Scientist: The target is the GTP cyclohydrolase 1 feedback regulatory protein from Saprolegniaceae.
Target sequence: MFLLVSTEVTVTTGPTIVGDETSDADLMKTLGARLVQAKCQTYKHYAVAAPPRAVLDQLERLGFELKGMSGLGQSLVWTLHKGS
Starting binder, our first template: SVLEEASRRLADIYDDVRDEIEEAVDDPDPDDAHLDLVERVQRRLQRIVDELARDLNADQRRELLRFMQDNRRHMLFFIVREYNRRARRRRHQ

The predicted pose of the binder on its target:
């Protein structure tokens, strides 16, 4: 199972995007994520107030392994995987 | 406008990735194929930004970059969601 983590603003601050409307609700609850909708968007995503580093550390403790990181300008996305 | 062209190129990627997700799920090593797909999409998105930004001023570049960053995030979440869903279905067949 793959999971994405994305910056919303910067690497050093929250919120951190961790899912979408179809994400596992139990995992989102464990991460402390809340489903939110940006004002000008038609979709919702899960966000955590914590900065990306804290979220990534928590995911590592839950058995996720970092597989990659990519950026576009100042926006970063991490790809994580947990074996089945 | 440049944003209209960016939107057309994003739509082209969405059309392509629907088939490419299925190809990754059917690959002998599906998880590696998925990671390769994500990397190819990332490179394609970067190339679009580089090409469209070539003749833009600073304000126009910031607007394009913000637009592409938001759309990139949404596209990557879409790809991962659809891969996970289809890979789970394949395992149960």
């Amino acid at each position: 199972m793959f999971l994405l983590v994305s910056t919303e603003v910067t690497v050093t601050t929250g919120p951190t995007i961790v899912g979408d409307e179809t994400s596992d609700a139990d995992l989102m609850k464990t991460l402390g994520a809340r489903l939110v909708q940006a004002k000008c968007q038609t979709y919702k995503h899960y966000a955590v107030a914590a900065p990306p580093r804290a979220v990534l550390d928590q995911l590592e403790r839950l058995g996720f392994e970092l597989k990659g990181m990519s950026g576009l300008g100042q926006s970063l996305v991490w790809t994580l995987h947990k074996g089945s | 406008s440049v944003l209209e062209e960016a939107s057309r190129r994003l739509a082209d990627i969405y059309d392509d990735v629907r088939d490419e997700i299925e190809e990754a799920v059917d690959d002998p090593d599906p998880d590696d194929a998925h990671l390769d797909l994500v990397e190819r999409v990332q490179r394609r998105l970067q190339r679009i930004v580089d090409e469209l930004a070539r003749d833009l001023n600073a304000d126009q570049r910031r607007e394009l970059l913000r637009f592409m960053q938001d759309n990139r995030r949404h596209m990557l979440f879409f790809i991962v969601r659809e891969y996970n869903r289809r890979a789970r279905r394949r395992r149960h067949q």
The structures and binding outcomes we discuss are all computed by a structural model; they are plausible, but none has been measured. On the binder's helix 3, what consequence does Q to T at position 69 have for binding?

Colleague: Binding is predicted to become weaker, so the template stays as it is. Q69 makes an H-bond to the backbone of the target's L72 and packs against L72 and S75. T69 keeps only S75, and the binder's L65 also loses L72. Threonine is shorter, which probably explains the lost reach.

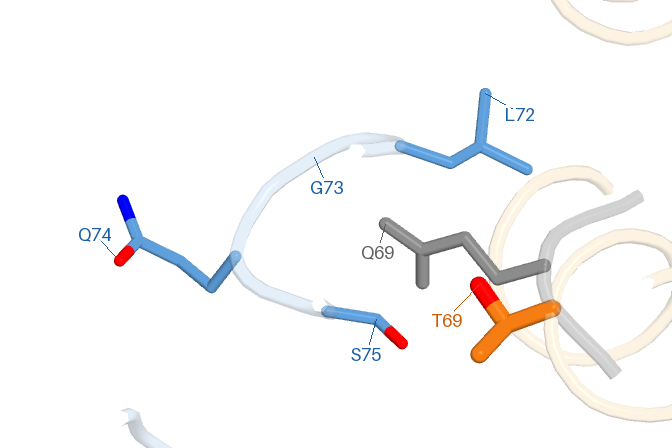
Close-up of Q to T at position 69, with the old side chain in gray, the new one in orange and target residues L72, G73, Q74 and S75 in blue. Here and below, any dashes link polar atoms that lie close in one sampled model; the description keeps to bonds found in a majority of the models.

Scientist: The next mutant combines D to H at position 31 on helix 2 with F to Y at 77, R to A at 81 and N to I at 84, all on helix 3. Is it worse at binding than the template?

Colleague: Yes, far worse by prediction, and the template is kept. In the template, D31 H-bonds to the target's H81, F77 packs on L4, I17, V18 and G19, R81 forms a salt bridge with D20, and N84 H-bonds to the backbone of F2. The mutant has no reliable modelled placement, so its new contacts can't be read. Losing the charges of D31 and R81 may hurt, but the four mutations can't be separated.

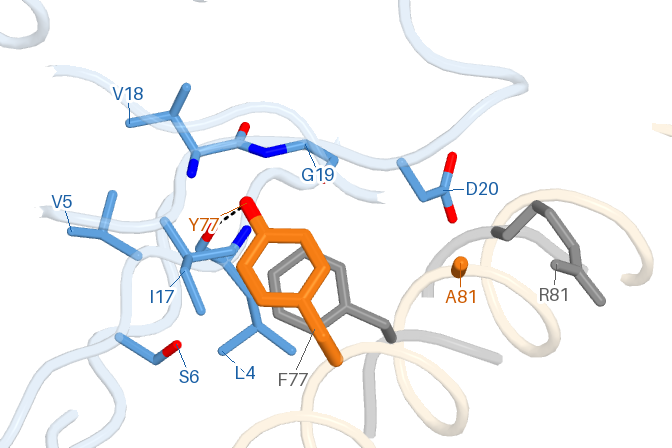
Close-up of F to Y at position 77 and R to A at position 81, near target residues L4, I17, V18, G19 and D20.

Scientist: Now Q to Y at position 42 on helix 2, with L to V at 65, L to F at 76 and F to M at 77 on helix 3. Does this mutant enhance binding?

Colleague: No, it is predicted to reduce binding greatly, and the template stands. Q42 H-bonds to the target's S70, L65 packs on L72, L76 on V77, and F77 on L4 and its neighbours. The model again can't settle on a pose. Tyrosine is bulkier than glutamine and may crowd S70, though any of the four could be responsible.

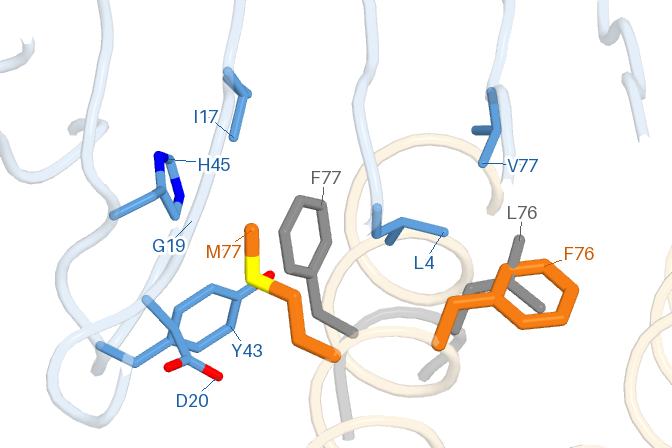
Close-up of L to F at position 76 and F to M at position 77, with target residues L4, I17, G19 and V77 among those drawn.

Scientist: Take V to T at position 38 on helix 2 and V to I at 80 on helix 3. Is this mutant predicted to bind more strongly?

Colleague: No, it appears to bind more weakly, so neither mutation is kept. I80 actually adds L3 to V80's contacts with the target's F2 and L4, while position 38 goes from a marginal touch on T79 to nothing steady. Elsewhere, R72 loses its H-bonds to S70. That loss of polar contacts may outweigh the extra packing, but the pair can't be split.

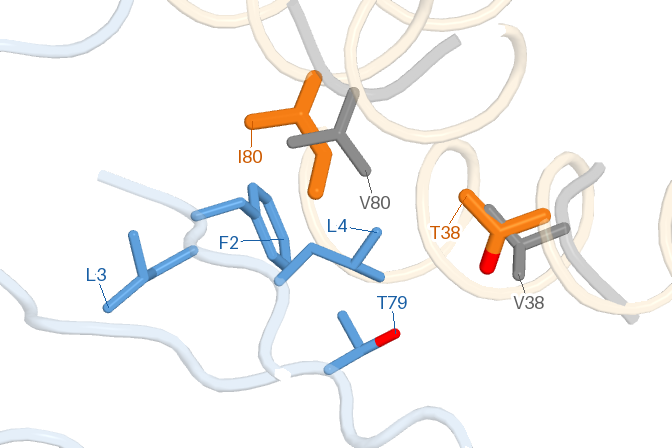
Close-up of V to T at position 38 and V to I at position 80, beside target residues F2, L3, L4 and T79.

Scientist: Next, D to W at position 31, Q to M at 69, R to V at 72 and N to M at 84. Does this mutant outperform the template?

Colleague: No, it underperforms by a wide margin in the predictions, and the template remains. R72 is a hub: it H-bonds to S70 and S75 of the target, side chains and backbone, and packs on G71, L72 and V77. Valine can make no such side-chain H-bonds, and the other three mutations also replace polar residues with hydrophobic ones. That shared loss is a likely cause, though no dependable pose confirms it.

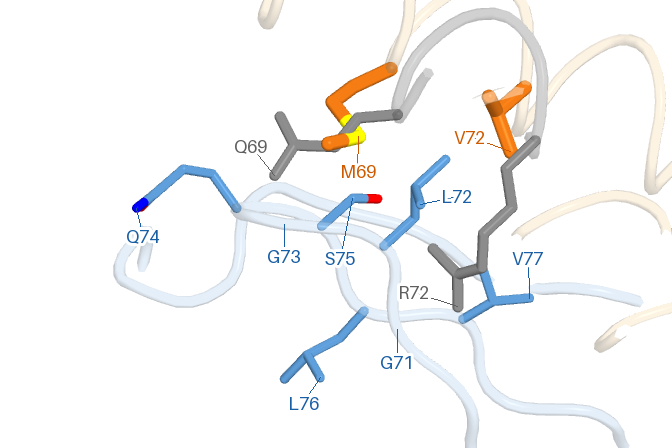
Close-up of Q to M at position 69 and R to V at position 72, around target residues L72, S75 and V77.

Scientist: What about a gentler swap there, R to K at position 72, together with F to Y at 77? What consequence does that have for binding?

Colleague: Binding is predicted to become much weaker; the template is unchanged. K72 touches only the target's L72, with every H-bond to S70 and S75 gone. Y77 gains H-bonds to the backbone of L4, V18 and G19, but gives up I17. Keeping a positive charge at 72 does not seem to be enough, although Y77 may share the blame.

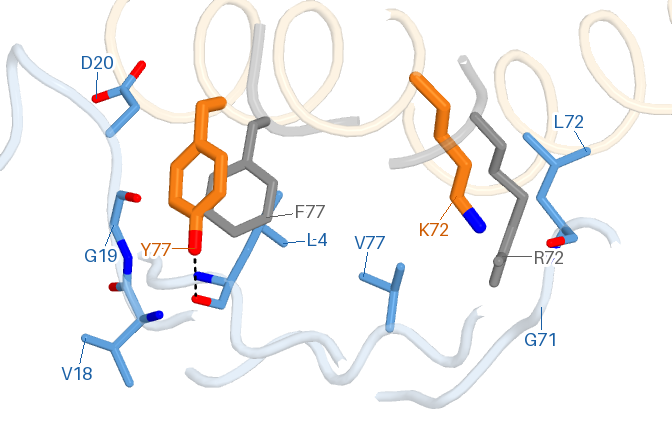
Close-up of R to K at position 72 and F to Y at position 77, with target residues L4, V18, G19 and L72 among those drawn.

Scientist: Then D to V at position 31, L to I at 35, R to Q at 73 and L to E at 76. Is this mutant worse than the template?

Colleague: Yes, far worse as modelled, and none of it is carried forward. L35 packs on the target's F2 and K67, R73 on S6 and I17, and L76 on V77. Placing a charged glutamate against V77 looks unfavourable, but all four changes arrive together and the pose is unreliable.

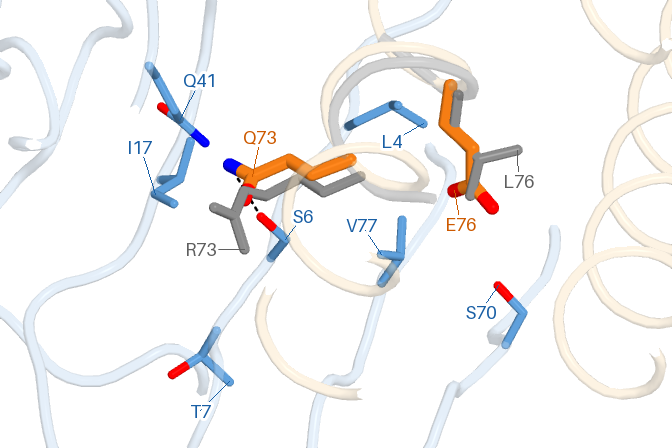
Close-up of R to Q at position 73 and L to E at position 76, near target residues S6, I17 and V77.

Scientist: Let's isolate one position: D to L at 31, alone. Does it enhance binding?

Colleague: No, it is predicted to reduce binding sharply, and D31 stays in the template. D31 H-bonds to the target's H81 and packs on H81 and F2. Leucine has neither the charge nor the H-bonding side chain, which probably matters here. The mutant's own contacts can't be read with confidence.

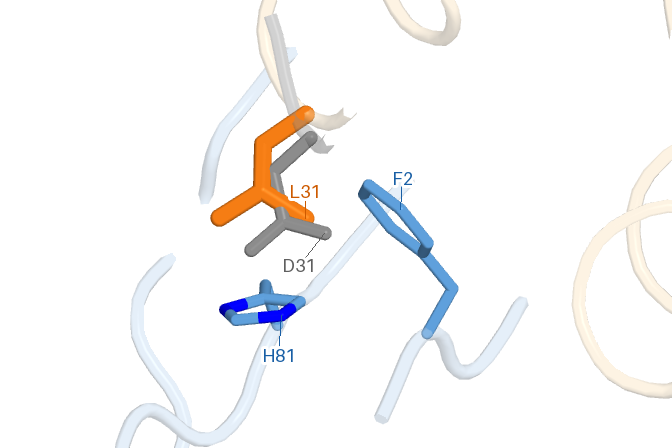
Close-up of D to L at position 31, facing target residues F2 and H81.

Scientist: Back on helix 3, Q to E at position 69 with F to Q at 77. Is this mutant predicted to bind more strongly?

Colleague: Yes, it appears to bind more strongly, and both mutations enter the template. E69 exchanges the H-bond to L72's backbone for one to the backbone of the target's Q74, and packs on G73 and S75. Q77 keeps only L4 of F77's four partners, while L76 gains L4. The contact list doesn't explain the gain, and we can't say which mutation brings it.

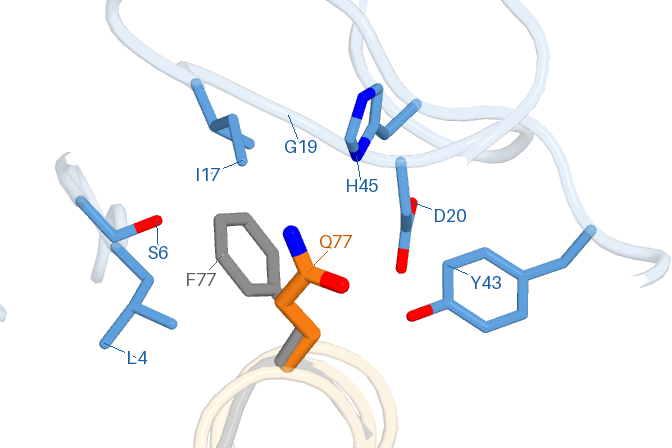
Close-up of F to Q at position 77, with target residues L4, I17 and G19 among those drawn.

Scientist: On that new template, try L to Y at position 35, R to I at 72, H to F at 74 and R to D at 81. Does it outperform?

Colleague: No, it is predicted to underperform badly, so the template holds. R72 still H-bonds to the target's S70 and S75, H74 packs on Y43, and R81 pairs with D20. Aspartate at 81 would set like charges together, and isoleucine can't replace R72's H-bonds. Either could be costly; without a trustworthy pose, neither is proven.

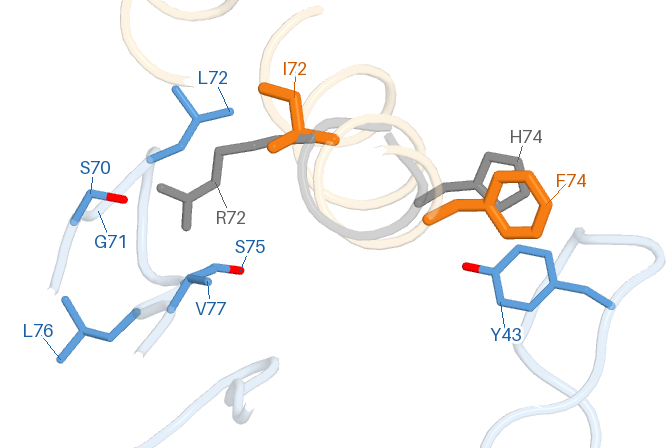
Close-up of R to I at position 72 and H to F at position 74, near target residues Y43, S70, L72 and S75.

Scientist: What consequence do H to Q at position 34 on helix 2 and R to E at 72 have for binding?

Colleague: Binding is predicted to become weaker, and the template is retained. Q34 still packs on the target's F2, as H34 does. E72 keeps only L72 and loses the H-bonds to S70 and S75, while L76 lets go of L4 and V77. The reversed charge at 72 is a plausible cause, but the mutations come as a pair.

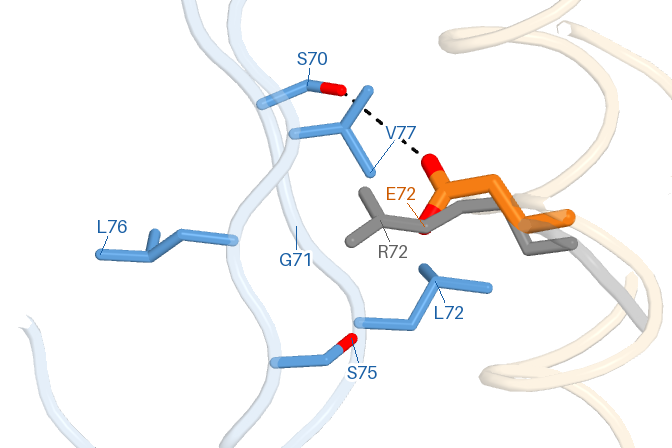
Close-up of R to E at position 72, with target residues S70, L72, S75 and V77 among those drawn.

Scientist: And H to I at position 34 by itself: is that mutant worse than the template?

Colleague: Yes, worse in the predictions, so H34 remains. I34 packs on the target's F2 just as histidine does. The listed losses are elsewhere: R72's H-bond to the backbone of S70, and L76's packing on L4. Why a change at 34 would cause them isn't clear from the contacts.

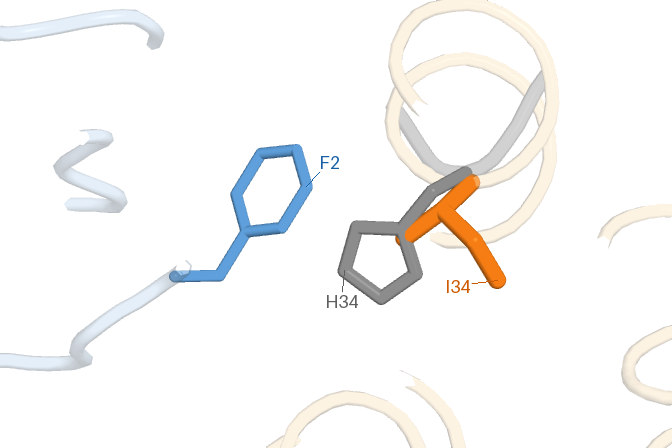
Close-up of H to I at position 34, next to target residue F2.

Scientist: Does L to E at position 65, near the start of helix 3, enhance binding?

Colleague: No, binding is predicted to be essentially unaltered, and the template keeps L65. That leucine only grazes the target's G73; E65 packs on it, and E69 gains L72. Against that, R72 loses its H-bond to S70's side chain and its packing on G71. The gains and losses may roughly cancel.

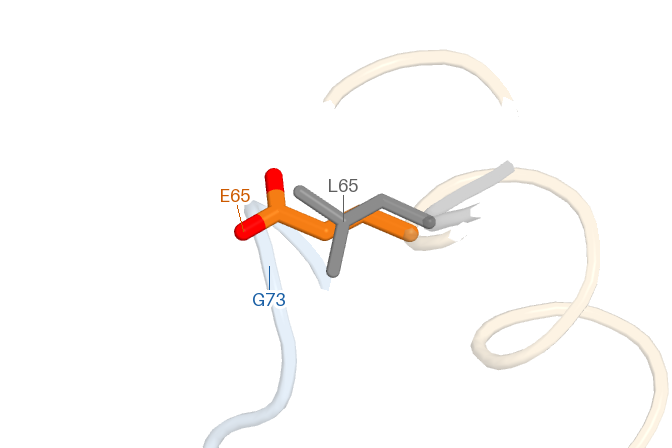
Close-up of L to E at position 65, beside target residue G73.

Scientist: Now V to F at position 80, alone. Is it predicted to bind more strongly?

Colleague: Yes, it appears to bind more strongly, and F80 joins the template. V80 packs only on the target's F2; F80 reaches F2, L3, L4 and T79. A larger aromatic side chain covering more of this largely hydrophobic patch is the likely reason. Nearby, R81 swaps its salt bridge with D20 for packing, and Q77 gains an H-bond to the backbone of G19.

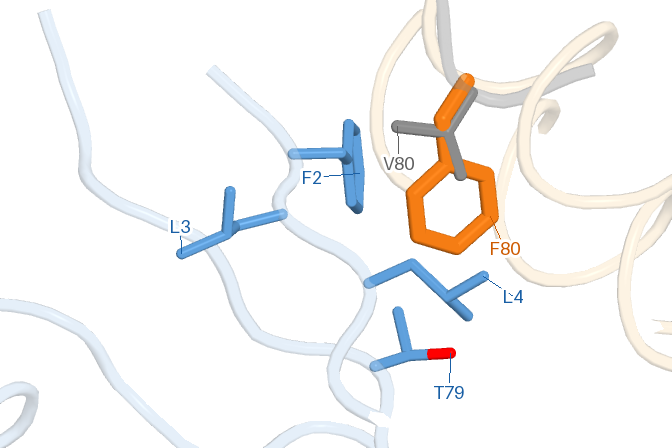
Close-up of V to F at position 80, against target residues F2, L3, L4 and T79.

Scientist: With F80 in place, does R to H at position 72 outperform the template?

Colleague: No, it is predicted to underperform by a large margin, and R72 stays. H72 keeps H-bonds to the side chains of the target's S70 and S75 but loses those to their backbone. On helix 2, D31 drops H81 and H34 drops F2. Histidine is smaller than arginine and less reliably charged, which may be why it falls short.

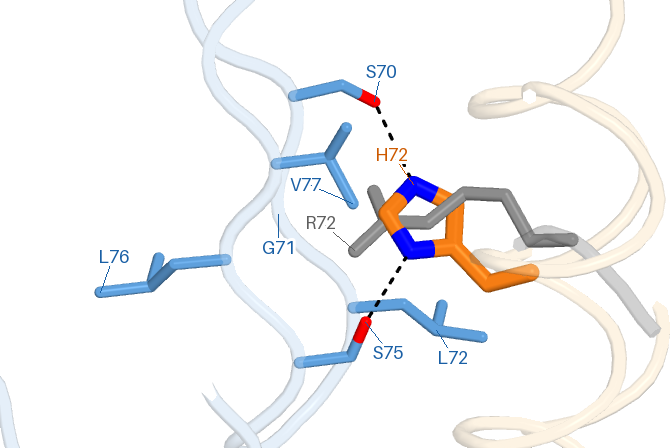
Close-up of R to H at position 72, with target residues S70, G71, L72, S75 and V77 among those drawn.

Scientist: What consequence does the set D to Q at position 31, L to A at 65, E to F at 69 and F to L at 80 have for binding?

Colleague: Binding is predicted to become far weaker, and the template is untouched. The set removes D31's charge, E69's H-bond to the backbone of the target's Q74, and F80's aromatic ring. Each loss could plausibly hurt, but they can't be ranked, and the modelled pose is too uncertain to show what replaces them.

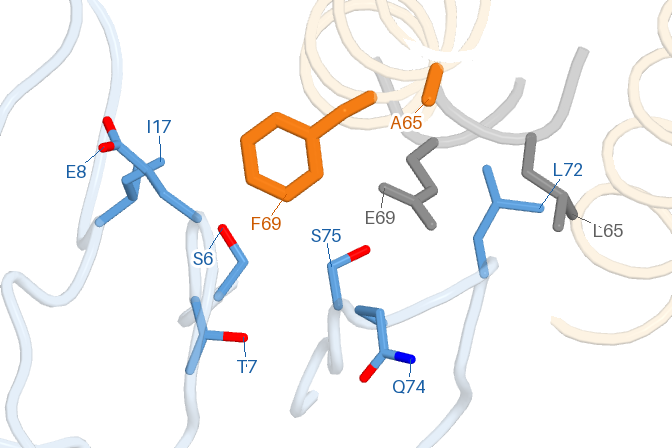
Close-up of L to A at position 65 and E to F at position 69, near target residues L72, Q74 and S75.

Scientist: Consider P to E at position 30, D to E at 31, H to L at 34 and N to Q at 84. Is this mutant worse than the template?

Colleague: Yes, far worse by prediction, so all four are dropped. E31 still packs on the target's F2 and H81, but the H-bond to H81 is gone. L34 stays on F2, Q84 keeps its H-bond to F2's backbone, and position 30 touches nothing steadily either way. Glutamate is longer than aspartate, so the same charge may not fit as well; the other changes leave that unproven.

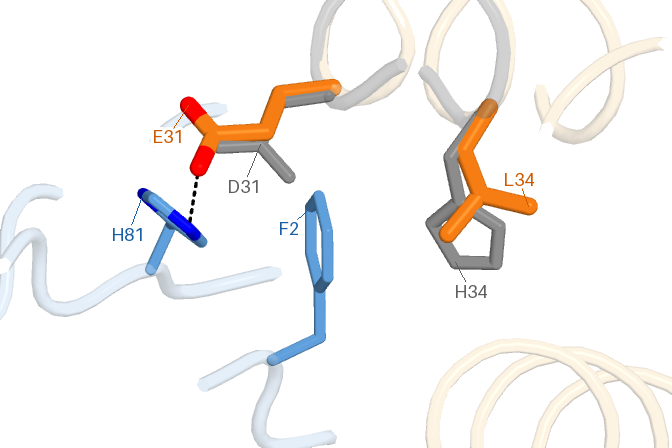
Close-up of D to E at position 31 and H to L at position 34, facing target residues F2 and H81.

Scientist: Next, H to F at position 34 and L to F at 45 on helix 2, with D to R at 70 and H to Q at 92 on helix 3. Does this mutant enhance binding?

Colleague: Yes, it is predicted to enhance binding, and all four mutations enter the template. F34 still packs on the target's F2, and F45 gains L72, which L45 doesn't steadily touch. D70 sits near E8, a like charge; R70 removes that repulsion, though it only skims E8 and Q41. Position 92 makes no steady contact before or after. Added aromatic packing and better charge matching may both help, but credit can't be divided.

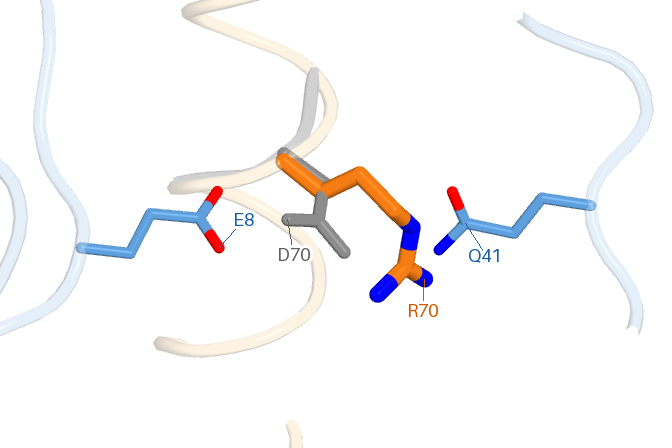
Close-up of D to R at position 70, near target residues E8 and Q41.

Scientist: Finally, L to I at position 35 with Y to H at 83 on helix 3. Is it predicted to bind more strongly?

Colleague: No, it appears to bind more weakly, so L35 and Y83 stay. I35 still packs on the target's F2 and K67, and H83 on F2. The only listed loss is Q77's H-bond to the backbone of G19, which hardly accounts for the result.

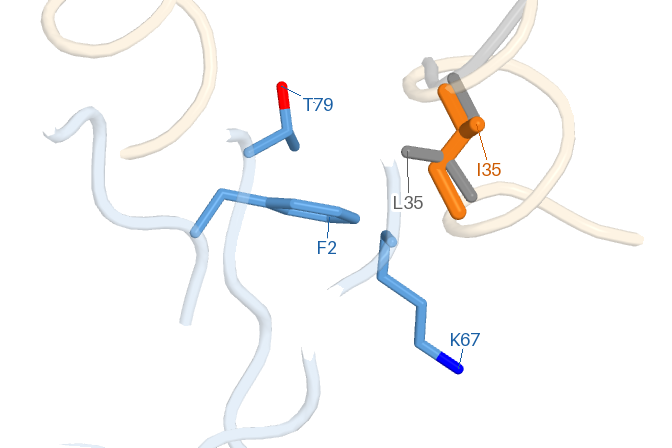
Close-up of L to I at position 35, beside target residues F2, K67 and T79.

Scientist: So which design ends up best?

Colleague: The template carrying F34, F45, E69, R70, Q77, F80 and Q92, which is predicted to bind far more strongly than the starting binder.
Final binder sequence: SVLEEASRRLADIYDDVRDEIEEAVDDPDPDDAFLDLVERVQRRFQRIVDELARDLNADQRRELLRFMERNRRHMLQFIFREYNRRARRRRQQ

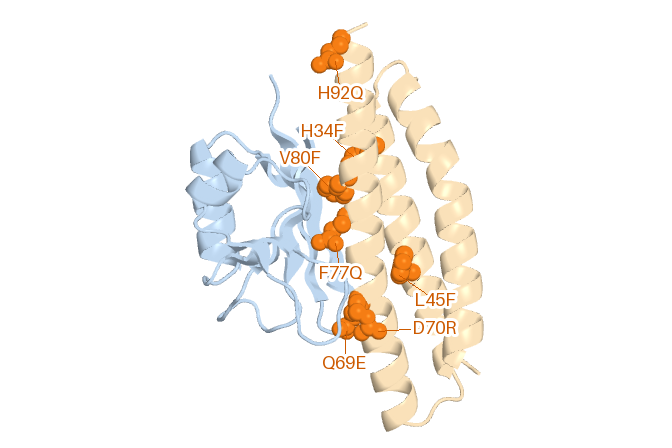
The whole final complex, with the target in pale blue, the binder in pale orange, and the side chains that differ from the start as orange spheres.

Scientist: What does this target want from a binder?

Colleague: The predictions favor three things. First, polar anchors. At 31, keep aspartate for the target's H81: leucine alone is predicted to be very costly, and no mutant that changes D31 does well. At 72, keep arginine for S70 and S75: histidine alone fails badly, and lysine, glutamate, valine and isoleucine all sit in losing combinations.

Second, hydrophobic cover over the target's F2, L3 and L4. Phenylalanine at 80 is the clearest single gain. Phenylalanine at 34 and 45 looks promising, but arrives in a group; isoleucine at 34 is predicted to weaken binding. Leucine at 35 is best left alone, though its replacements are never tested singly.

Third, polar side chains suited to the edge. At 69, glutamate does well alongside glutamine at 77, while threonine alone at 69 loses. Near E8, arginine at 70 makes better charge sense than aspartate, though its own effect isn't isolated. Position 65 tolerates glutamate.

Avoid trading the polar anchors for hydrophobic residues, and be wary of changing N84 or R81: every mutant that does so is predicted to be far worse, always with other mutations present.